# Shaping a nanobody against a DUF1330 protein

The target is a bacterial DUF1330 domain-containing protein: MPAYMIARVNVTDPAAYEEYKKLSPGAIAAYGGKFIARGGNLETMEGENETRRVVIVEFPDLDSARRCYNSPEYSAAKAKRANAADAQFIIVDGV

The starting nanobody, numbered sequentially along its chain, is: EVQLVESGGGVVQPGGSLRLSCVASRIDVRYSMMAWYRQTPGNQRDWLATITPRGYLGYADSVKGRFTVSRDNAKNTVYLQMNSLRPEDTALYYCRDDWLDYWGQGTLVTVSS

Predicted complex (target, then binder):
Amino acid sequence: MPAYMIARVNVTDPAAYEEYKKLSPGAIAAYGGKFIARGGNLETMEGENETRRVVIVEFPDLDSARRCYNSPEYSAAKAKRANAADAQFIIVDGV
Amino acid sequence: EVQLVESGGGVVQPGGSLRLSCVASRIDVRYSMMAWYRQTPGNQRDWLATITPRGYLGYADSVKGRFTVSRDNAKNTVYLQMNSLRPEDTALYYCRDDWLDYWGQGTLVTVSS
């Protein structure tokens, strides 16, 4: 059953964030990740207005998503964004 | 479909200025991560500047202090103000929605004496 990594991202240093962007797609693809939402237009239908970029990555399963996030490849990418964005990342099983 | 249309390129002498425009359709630049890139023949596109939805700005070292990115939400347009232009700034300049990976067609800037 697929699983999802959902990120809400506010980029605060775009110059530093450029380095993250060079590494992250490859790291995600290596663990079977596929972007199904990637910062498209969003509307807040209820609750506090969401102004962060929303990204959703589909993985084959939750273990794949966890392995991706904790991988050497993604850890190298994550280091590049450590001080370049405020972000929340969660992973969740799909149905 | 998303379209980005750059304009404002031209021929300018060293030390001169140009302002490039990128008019967007089917996306709202207010909520987009909009960026400028440039490309010389035989080379990759180089990132120059970004404006985030919340207004954070970033610049490549090669243009910092000379180029300014801004936007006009009412016109759905992103600008690149280029000052103190040098011959090495000669390139095809592109507007991009970095998150959605949409590119404009480019506008040519030539800086020559």
């Amino acid at each position: 059953m697929p699983a999802y990594m959902i990120a809400r991202v506010n980029v605060t240093d775009p110059a530093a964030y450029e380095e993250y962007k060079k590494l992250s797609p490859g790291a995600i693809a290596a663990y079977g990740g596929k972007f199904i939402a990637r910062g498209g237009n969003l509307e807040t239908m209820e609750g506090e207005n969401e102004t962060r970029r929303v990204v959703i990555v589909e993985f084959p399963d939750l273990d794949s998503a966890r392995r991706c996030y904790n991988s050497p490849e993604y850890s190298a990418a994550k280091a590049k964004r450590a001080n370049a964005a405020d972000a929340q990342f969660i992973i969740v099983d799909g149905v | 479909e998303v379209q980005l249309v750059e304009s404002g390129g031209g021929v300018v002498q060293p030390g001169g200025s140009l302002r490039l425009s990128c008019v967007a359709s089917r996306i709202d630049v207010r909520y987009s991560m909009m960026a400028w890139y440039r490309q010389t023949p035989g080379n990759q596109r180089d990132w120059l500047a970004t404006i985030t939805p919340r207004g954070y700005l970033g610049y490549a070292d090669s243009v910092k202090g000379r180029f300014t990115v801004s936007r006009d939400n009412a016109k759905n347009t992103v600008y690149l103000q280029m000052n103190s232009l040098r011959p090495e700034d000669t390139a095809l300049y592109y507007c991009r929605d970095d998150w959605l990976d949409y590119w404009g067609q480019g506008t040519l800037v030539t800086v020559s004496s």

Every structure and every effect on binding here comes from computational prediction, not measurement.

## CDR2 and the flanking loops

Problem: What does mutating the binder's I to V at position 27, M to L at 33 and Y to R at 56 do to binding?

Solution: It weakens predicted binding. Binder M33 originally rests against target V11, and binder Y56 against target T12 and P14. The variant cannot be placed reliably, so lost nonpolar packing is only a possible cause.

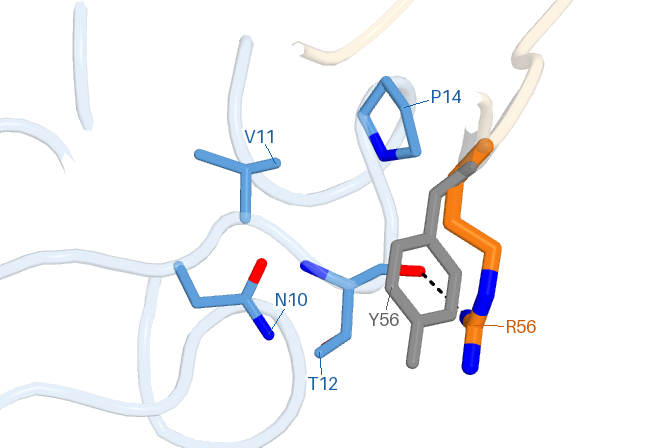
Y to R at position 56 near target T12 and P14, with the old side chain gray, the new orange and target residues blue. The close-ups each come from a single predicted structure, whose polar contacts are dashed; the text follows the consensus of the predictions, so the two can differ.

Problem: Where does the variant with R to N at position 54, Y to N at 56 and D to N at 98 stand against the running best?

Solution: Behind it in predicted binding. Its placement is uncertain, but neutral asparagine cannot preserve binder D98's salt bridge to target K21.

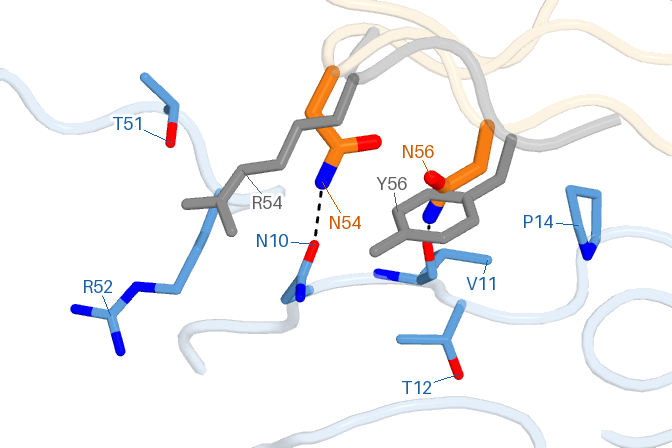
Asparagines introduced at 54 and 56, near target N10, P14 and T51.

Problem: True or false: R to Y at position 54, R to K at 96 and L to F at 100 would improve binding.

Solution: False, the variant is predicted to underperform. Binder L100 lies against target G39 and G40, where a rigid ring might fit poorly, though no dependable structure shows this.

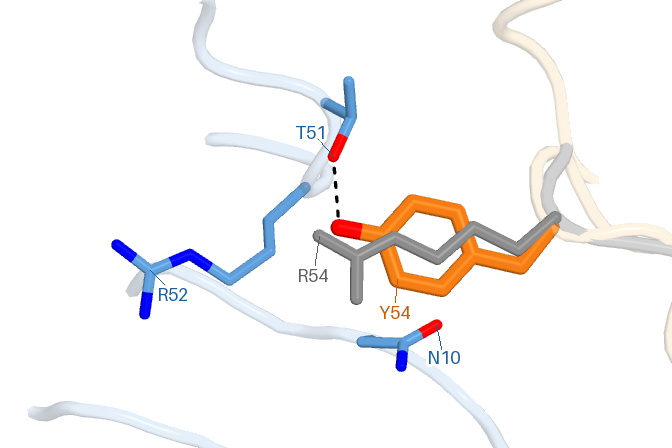
R to Y at position 54, near target N10 and T51.

Problem: What do Y to G at position 56, L to D at 57 and L to R at 100 do to binding?

Solution: They weaken modelled binding and leave the geometry unclear. Removing a ring and replacing leucines with charges plausibly costs hydrophobic contact.

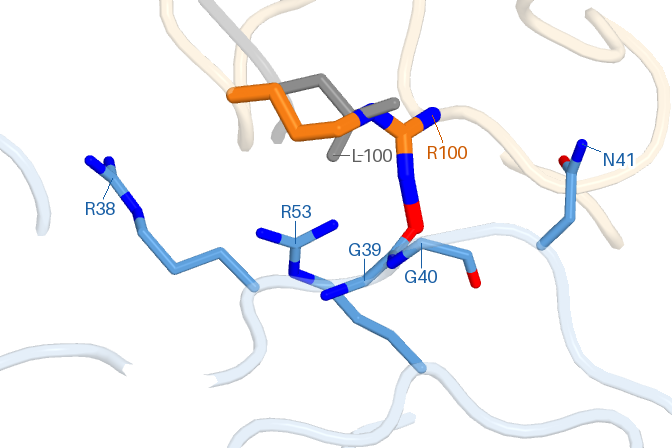
L to R at position 100, near target G39 and G40.

Problem: Where do S to A at position 32, R to K at 54 and L to I at 57 put the binder?

Solution: Ahead in predicted binding, and all three mutations carry forward. Binder A32 now grazes target R53, while I57, like leucine, brushes target P14. Binder K54 keeps the packing on target N10, loses a hydrogen bond to target T51, and no longer holds positive charge near target R52. Reduced repulsion may help, though no mutation is isolated.

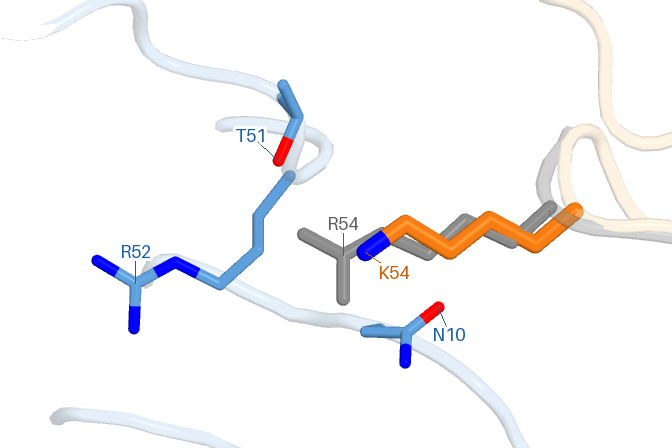
R to K at position 54, near target N10, T51 and R52.

Problem: True or false: K to W at position 54, W to N at 99 and D to W at 101 would beat the running best.

Solution: False, predicted binding is far weaker, with no trustworthy placement. Binder W99 nestles among target V9, R38, G39, R53 and V55, a surface probably too broad for asparagine.

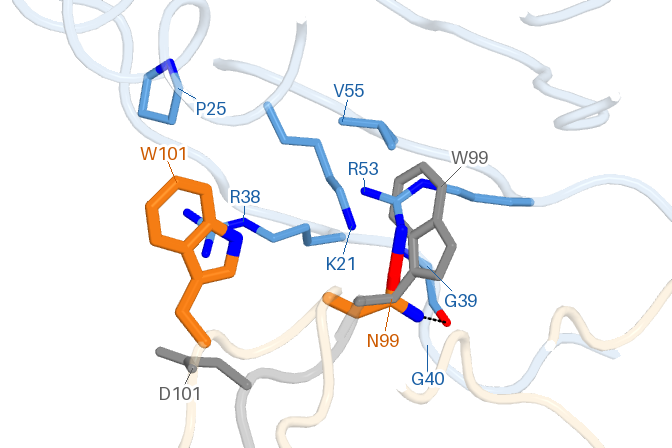
W to N at position 99 and D to W at 101, near target R38 and V55.

## Around target V11 to A15

Problem: How do T to L at position 52, Y to H at 56 and G to M at 58 affect binding?

Solution: They greatly weaken predicted binding. Binder T52 meets target V11, and G58 skims target P14 and A15. Larger residues may crowd this stretch, although their contacts remain unresolved.

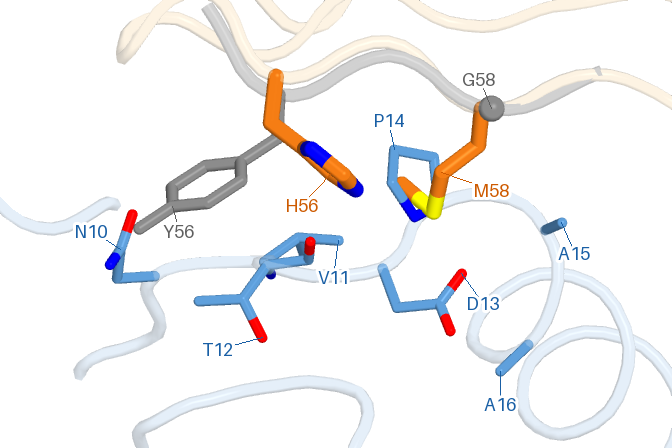
Y to H at position 56 and G to M at 58, overlaid on the earlier pose near target P14.

Problem: Where do Y to E at position 56, I to V at 57 and L to F at 100 leave the binder?

Solution: Behind the running best in computed binding, and without a clear orientation. Charged glutamate seems a poor substitute for a ring lying on target T12 and P14.

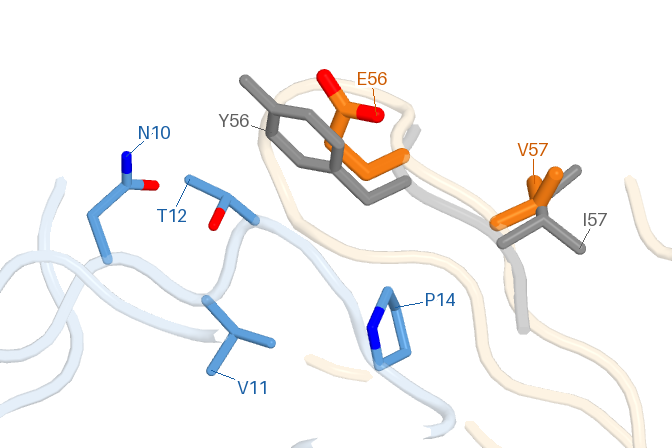
Y to E at position 56 and I to V at 57, near target T12 and P14.

Problem: True or false: K to R at position 54, Y to T at 56 and G to D at 58 would strengthen binding.

Solution: False, the variant is expected to underperform badly. Its contacts are uncertain, but aspartate beside target P14 and A15 could bury an unpaired charge.

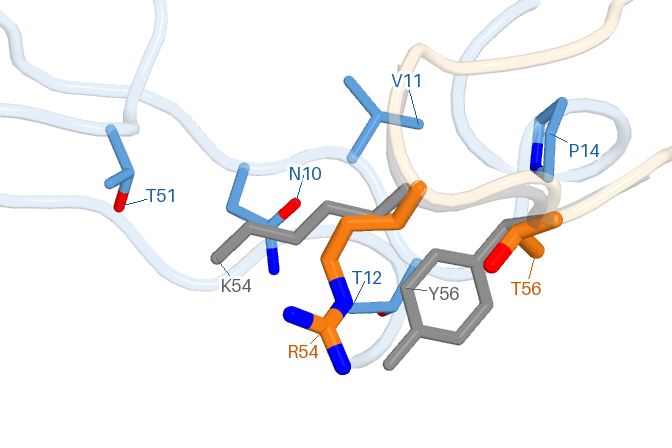
K to R at position 54 and Y to T at 56, overlaid on the earlier pose near target N10 and T12.

Problem: What do T to G at position 52, Y to K at 56 and L to N at 100 do to binding?

Solution: Predicted binding drops sharply, and no convincing arrangement emerges. The original side chains cover target V11, T12, P14 and G40, so separate patches may suffer together.

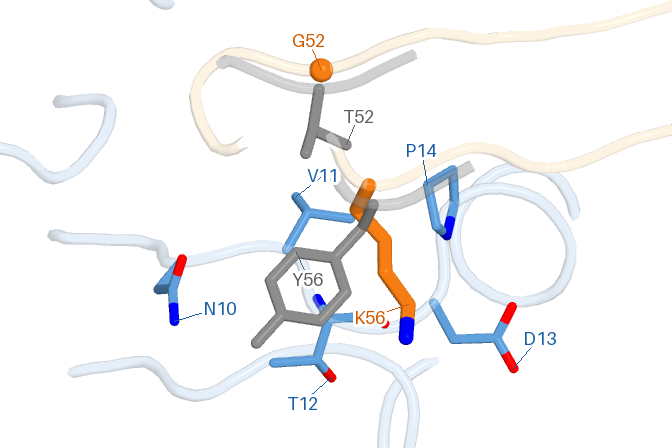
T to G at position 52 and Y to K at 56, near target V11 and P14.

Problem: Where does the variant with Y to F at position 56, I to L at 57 and G to L at 58 stand?

Solution: Far behind in predicted binding. The first two mutations are conservative, casting suspicion on bulk at binder position 58. Without a reliable structure, however, tyrosine's lost hydroxyl remains a candidate too.

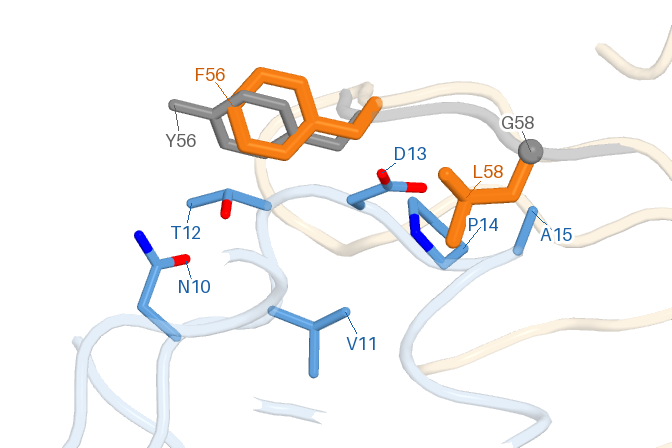
Y to F at position 56 and G to L at 58, overlaid on the earlier pose near target P14.

## Around target R53, N10 and P14

Problem: True or false: D to T at position 28, A to S at 32 and P to E at 53 would beat the running best.

Solution: True, predicted binding is far stronger, and all three mutations carry forward. Binder P53 only brushes target R53, whereas E53 forms a salt bridge with it. Binder position 28 makes no lasting contact either way, and position 32 still grazes that arginine. The charge pair is therefore the likeliest explanation, though untested alone.

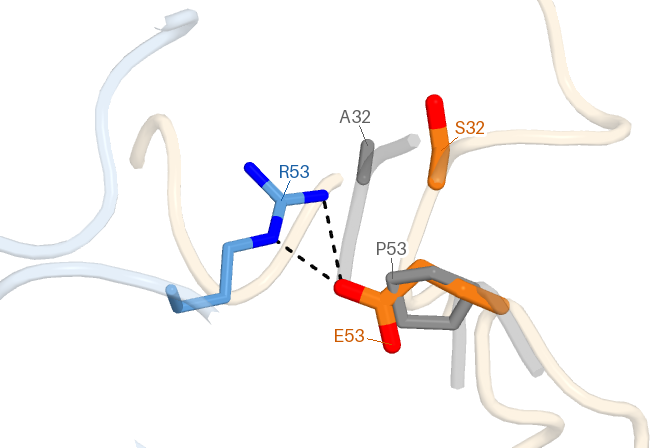
P to E at position 53 and A to S at 32, beside target R53.

Problem: How do S to D at position 32, E to D at 53 and K to G at 54 affect binding?

Solution: They greatly weaken modelled binding. Both aspartates form salt bridges with target R53, but binder G54 loses contact with target N10. Extra charge pairing apparently cannot offset lost packing or a looser loop.

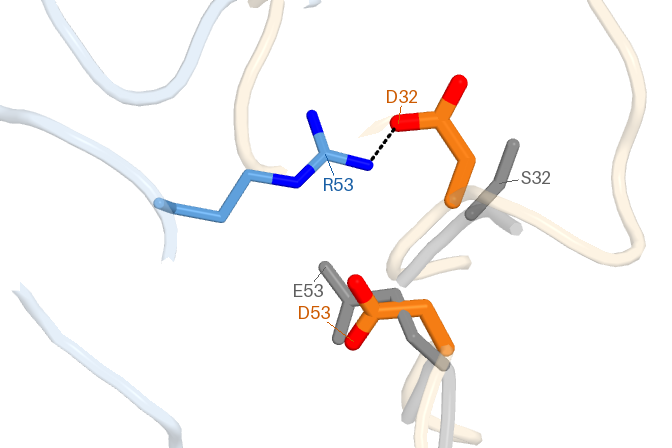
Aspartates introduced at 32 and 53, beside target R53.

Problem: Where do Y to V at position 56, I to E at 57 and Y to F at 59 put the binder?

Solution: Behind in predicted binding. Binder position 56 shifts from target T12 to P14, while positions 57 and 59 keep their glancing contacts. Binder T52 also loses its packing on target V11, which may contribute.

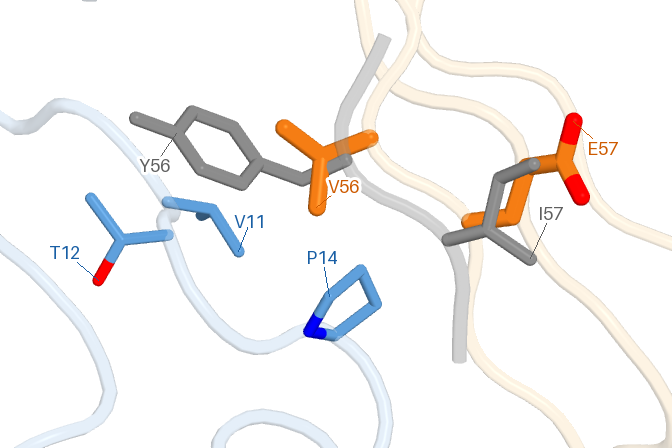
Y to V at position 56 and I to E at 57, near target T12 and P14.

Problem: True or false: S to A at position 32, T to L at 50 and T to Y at 52 would improve binding.

Solution: False, the variant is predicted to fall far short and has no settled placement. The binder's compact threonines fit against target V11 and P14, where larger replacements may lack room.

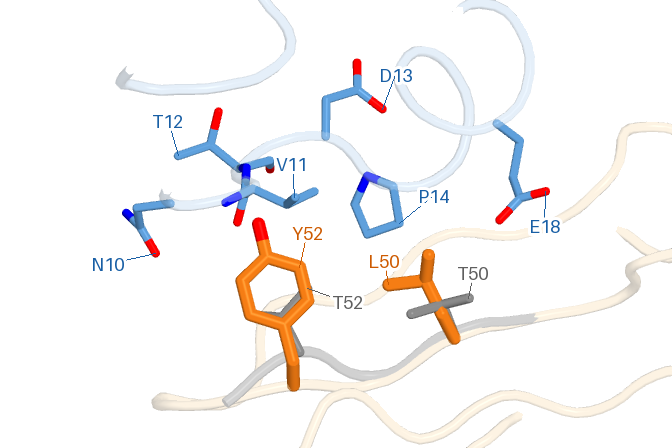
T to L at position 50 and T to Y at 52, overlaid on the earlier pose near target V11 and P14.

## CDR3 with CDR2

Problem: What do Y to S at position 56, G to W at 58 and W to D at 99 do to binding?

Solution: Predicted binding weakens greatly. The new contacts are unknown, but aspartate probably cannot replace binder W99's broad packing, even with target R38 and R53 nearby.

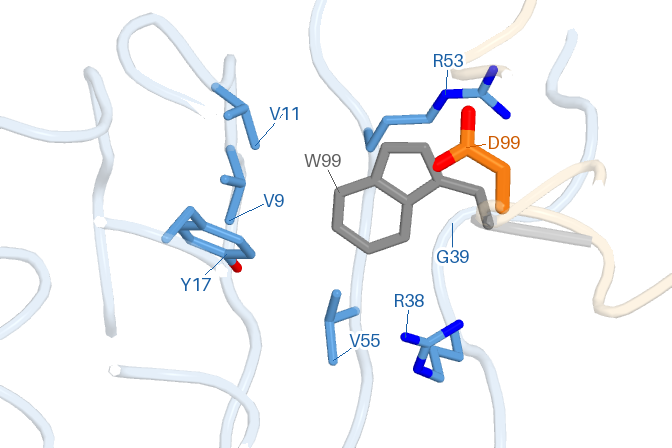
W to D at position 99, overlaid on the earlier pose near target R38, R53 and V55.

Problem: Where does the variant with S to D at position 32, K to R at 54 and I to V at 57 stand?

Solution: Behind the running best in computed binding. Binder D32 gains a salt bridge to target R53, and R54 adds hydrogen bonds to target N10 and T51. These contacts do not explain the decline.

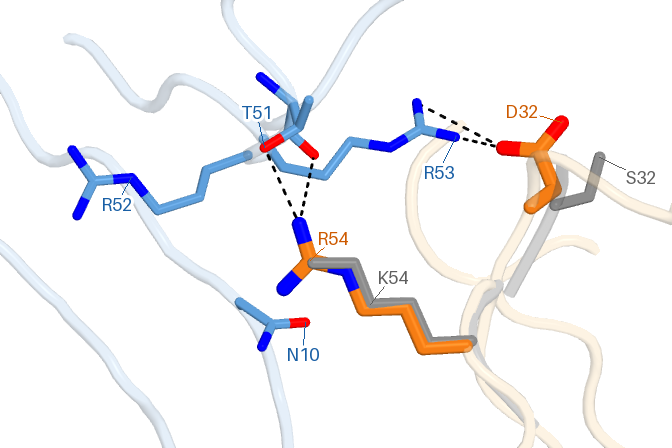
S to D at position 32 and K to R at 54, near target N10, T51 and R53.

Problem: True or false: T to S at position 52, R to Y at 96 and D to T at 98 would strengthen binding.

Solution: False, predicted binding is much weaker, and the arrangement is doubtful. The mutations remove like charges near target E18 and K21, but also binder D98's salt bridge and T52's methyl group, which may matter more.

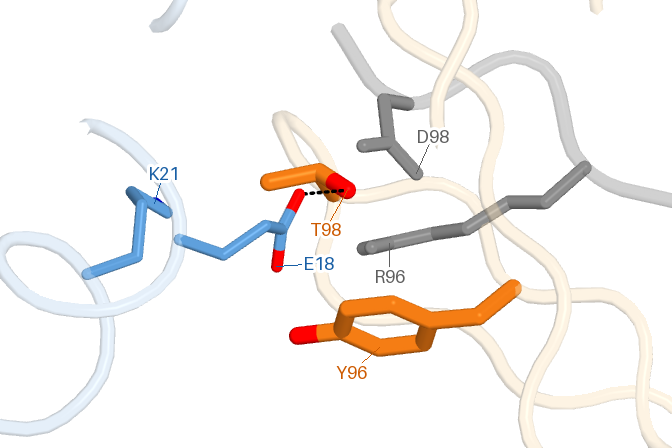
R to Y at position 96 and D to T at 98, near target E18 and K21.

## The whole interface

The best design overall is: EVQLVESGGGVVQPGGSLRLSCVASRITVRYSMMAWYRQTPGNQRDWLATITEKGYIGYADSVKGRFTVSRDNAKNTVYLQMNSLRPEDTALYYCRDDWLDYWGQGTLVTVSS

It carries D to T at position 28, P to E at 53, R to K at 54 and L to I at 57. Its predicted binding far exceeds the start's, with moderate confidence in the modelled interface.

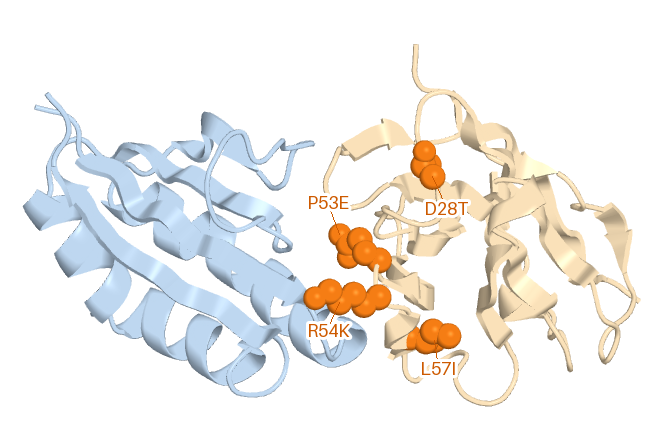
The final complex, with the target pale blue, the binder pale orange and side chains differing from the start as orange spheres.

The predictions favor a binder with glutamate at 53 to pair with target R53, and lysine at 54 against target N10. Along target V11 to E18, they favor retaining the binder's hydrophobic M33, aromatic W47 and Y56, compact T50 and T52, and tiny G58. In CDR3, they favor acidic D98 facing target K21, broad W99 across target R38, G39, R53 and V55, and aliphatic L100 beside target G40 and N41.

Because the mutations come in groups, these preferences remain inferences. The predictions argue against adding bulk at binder positions 50, 52 and 58, removing the rings at 56 and 99, or adding an acid at 32 simply to gain another salt bridge.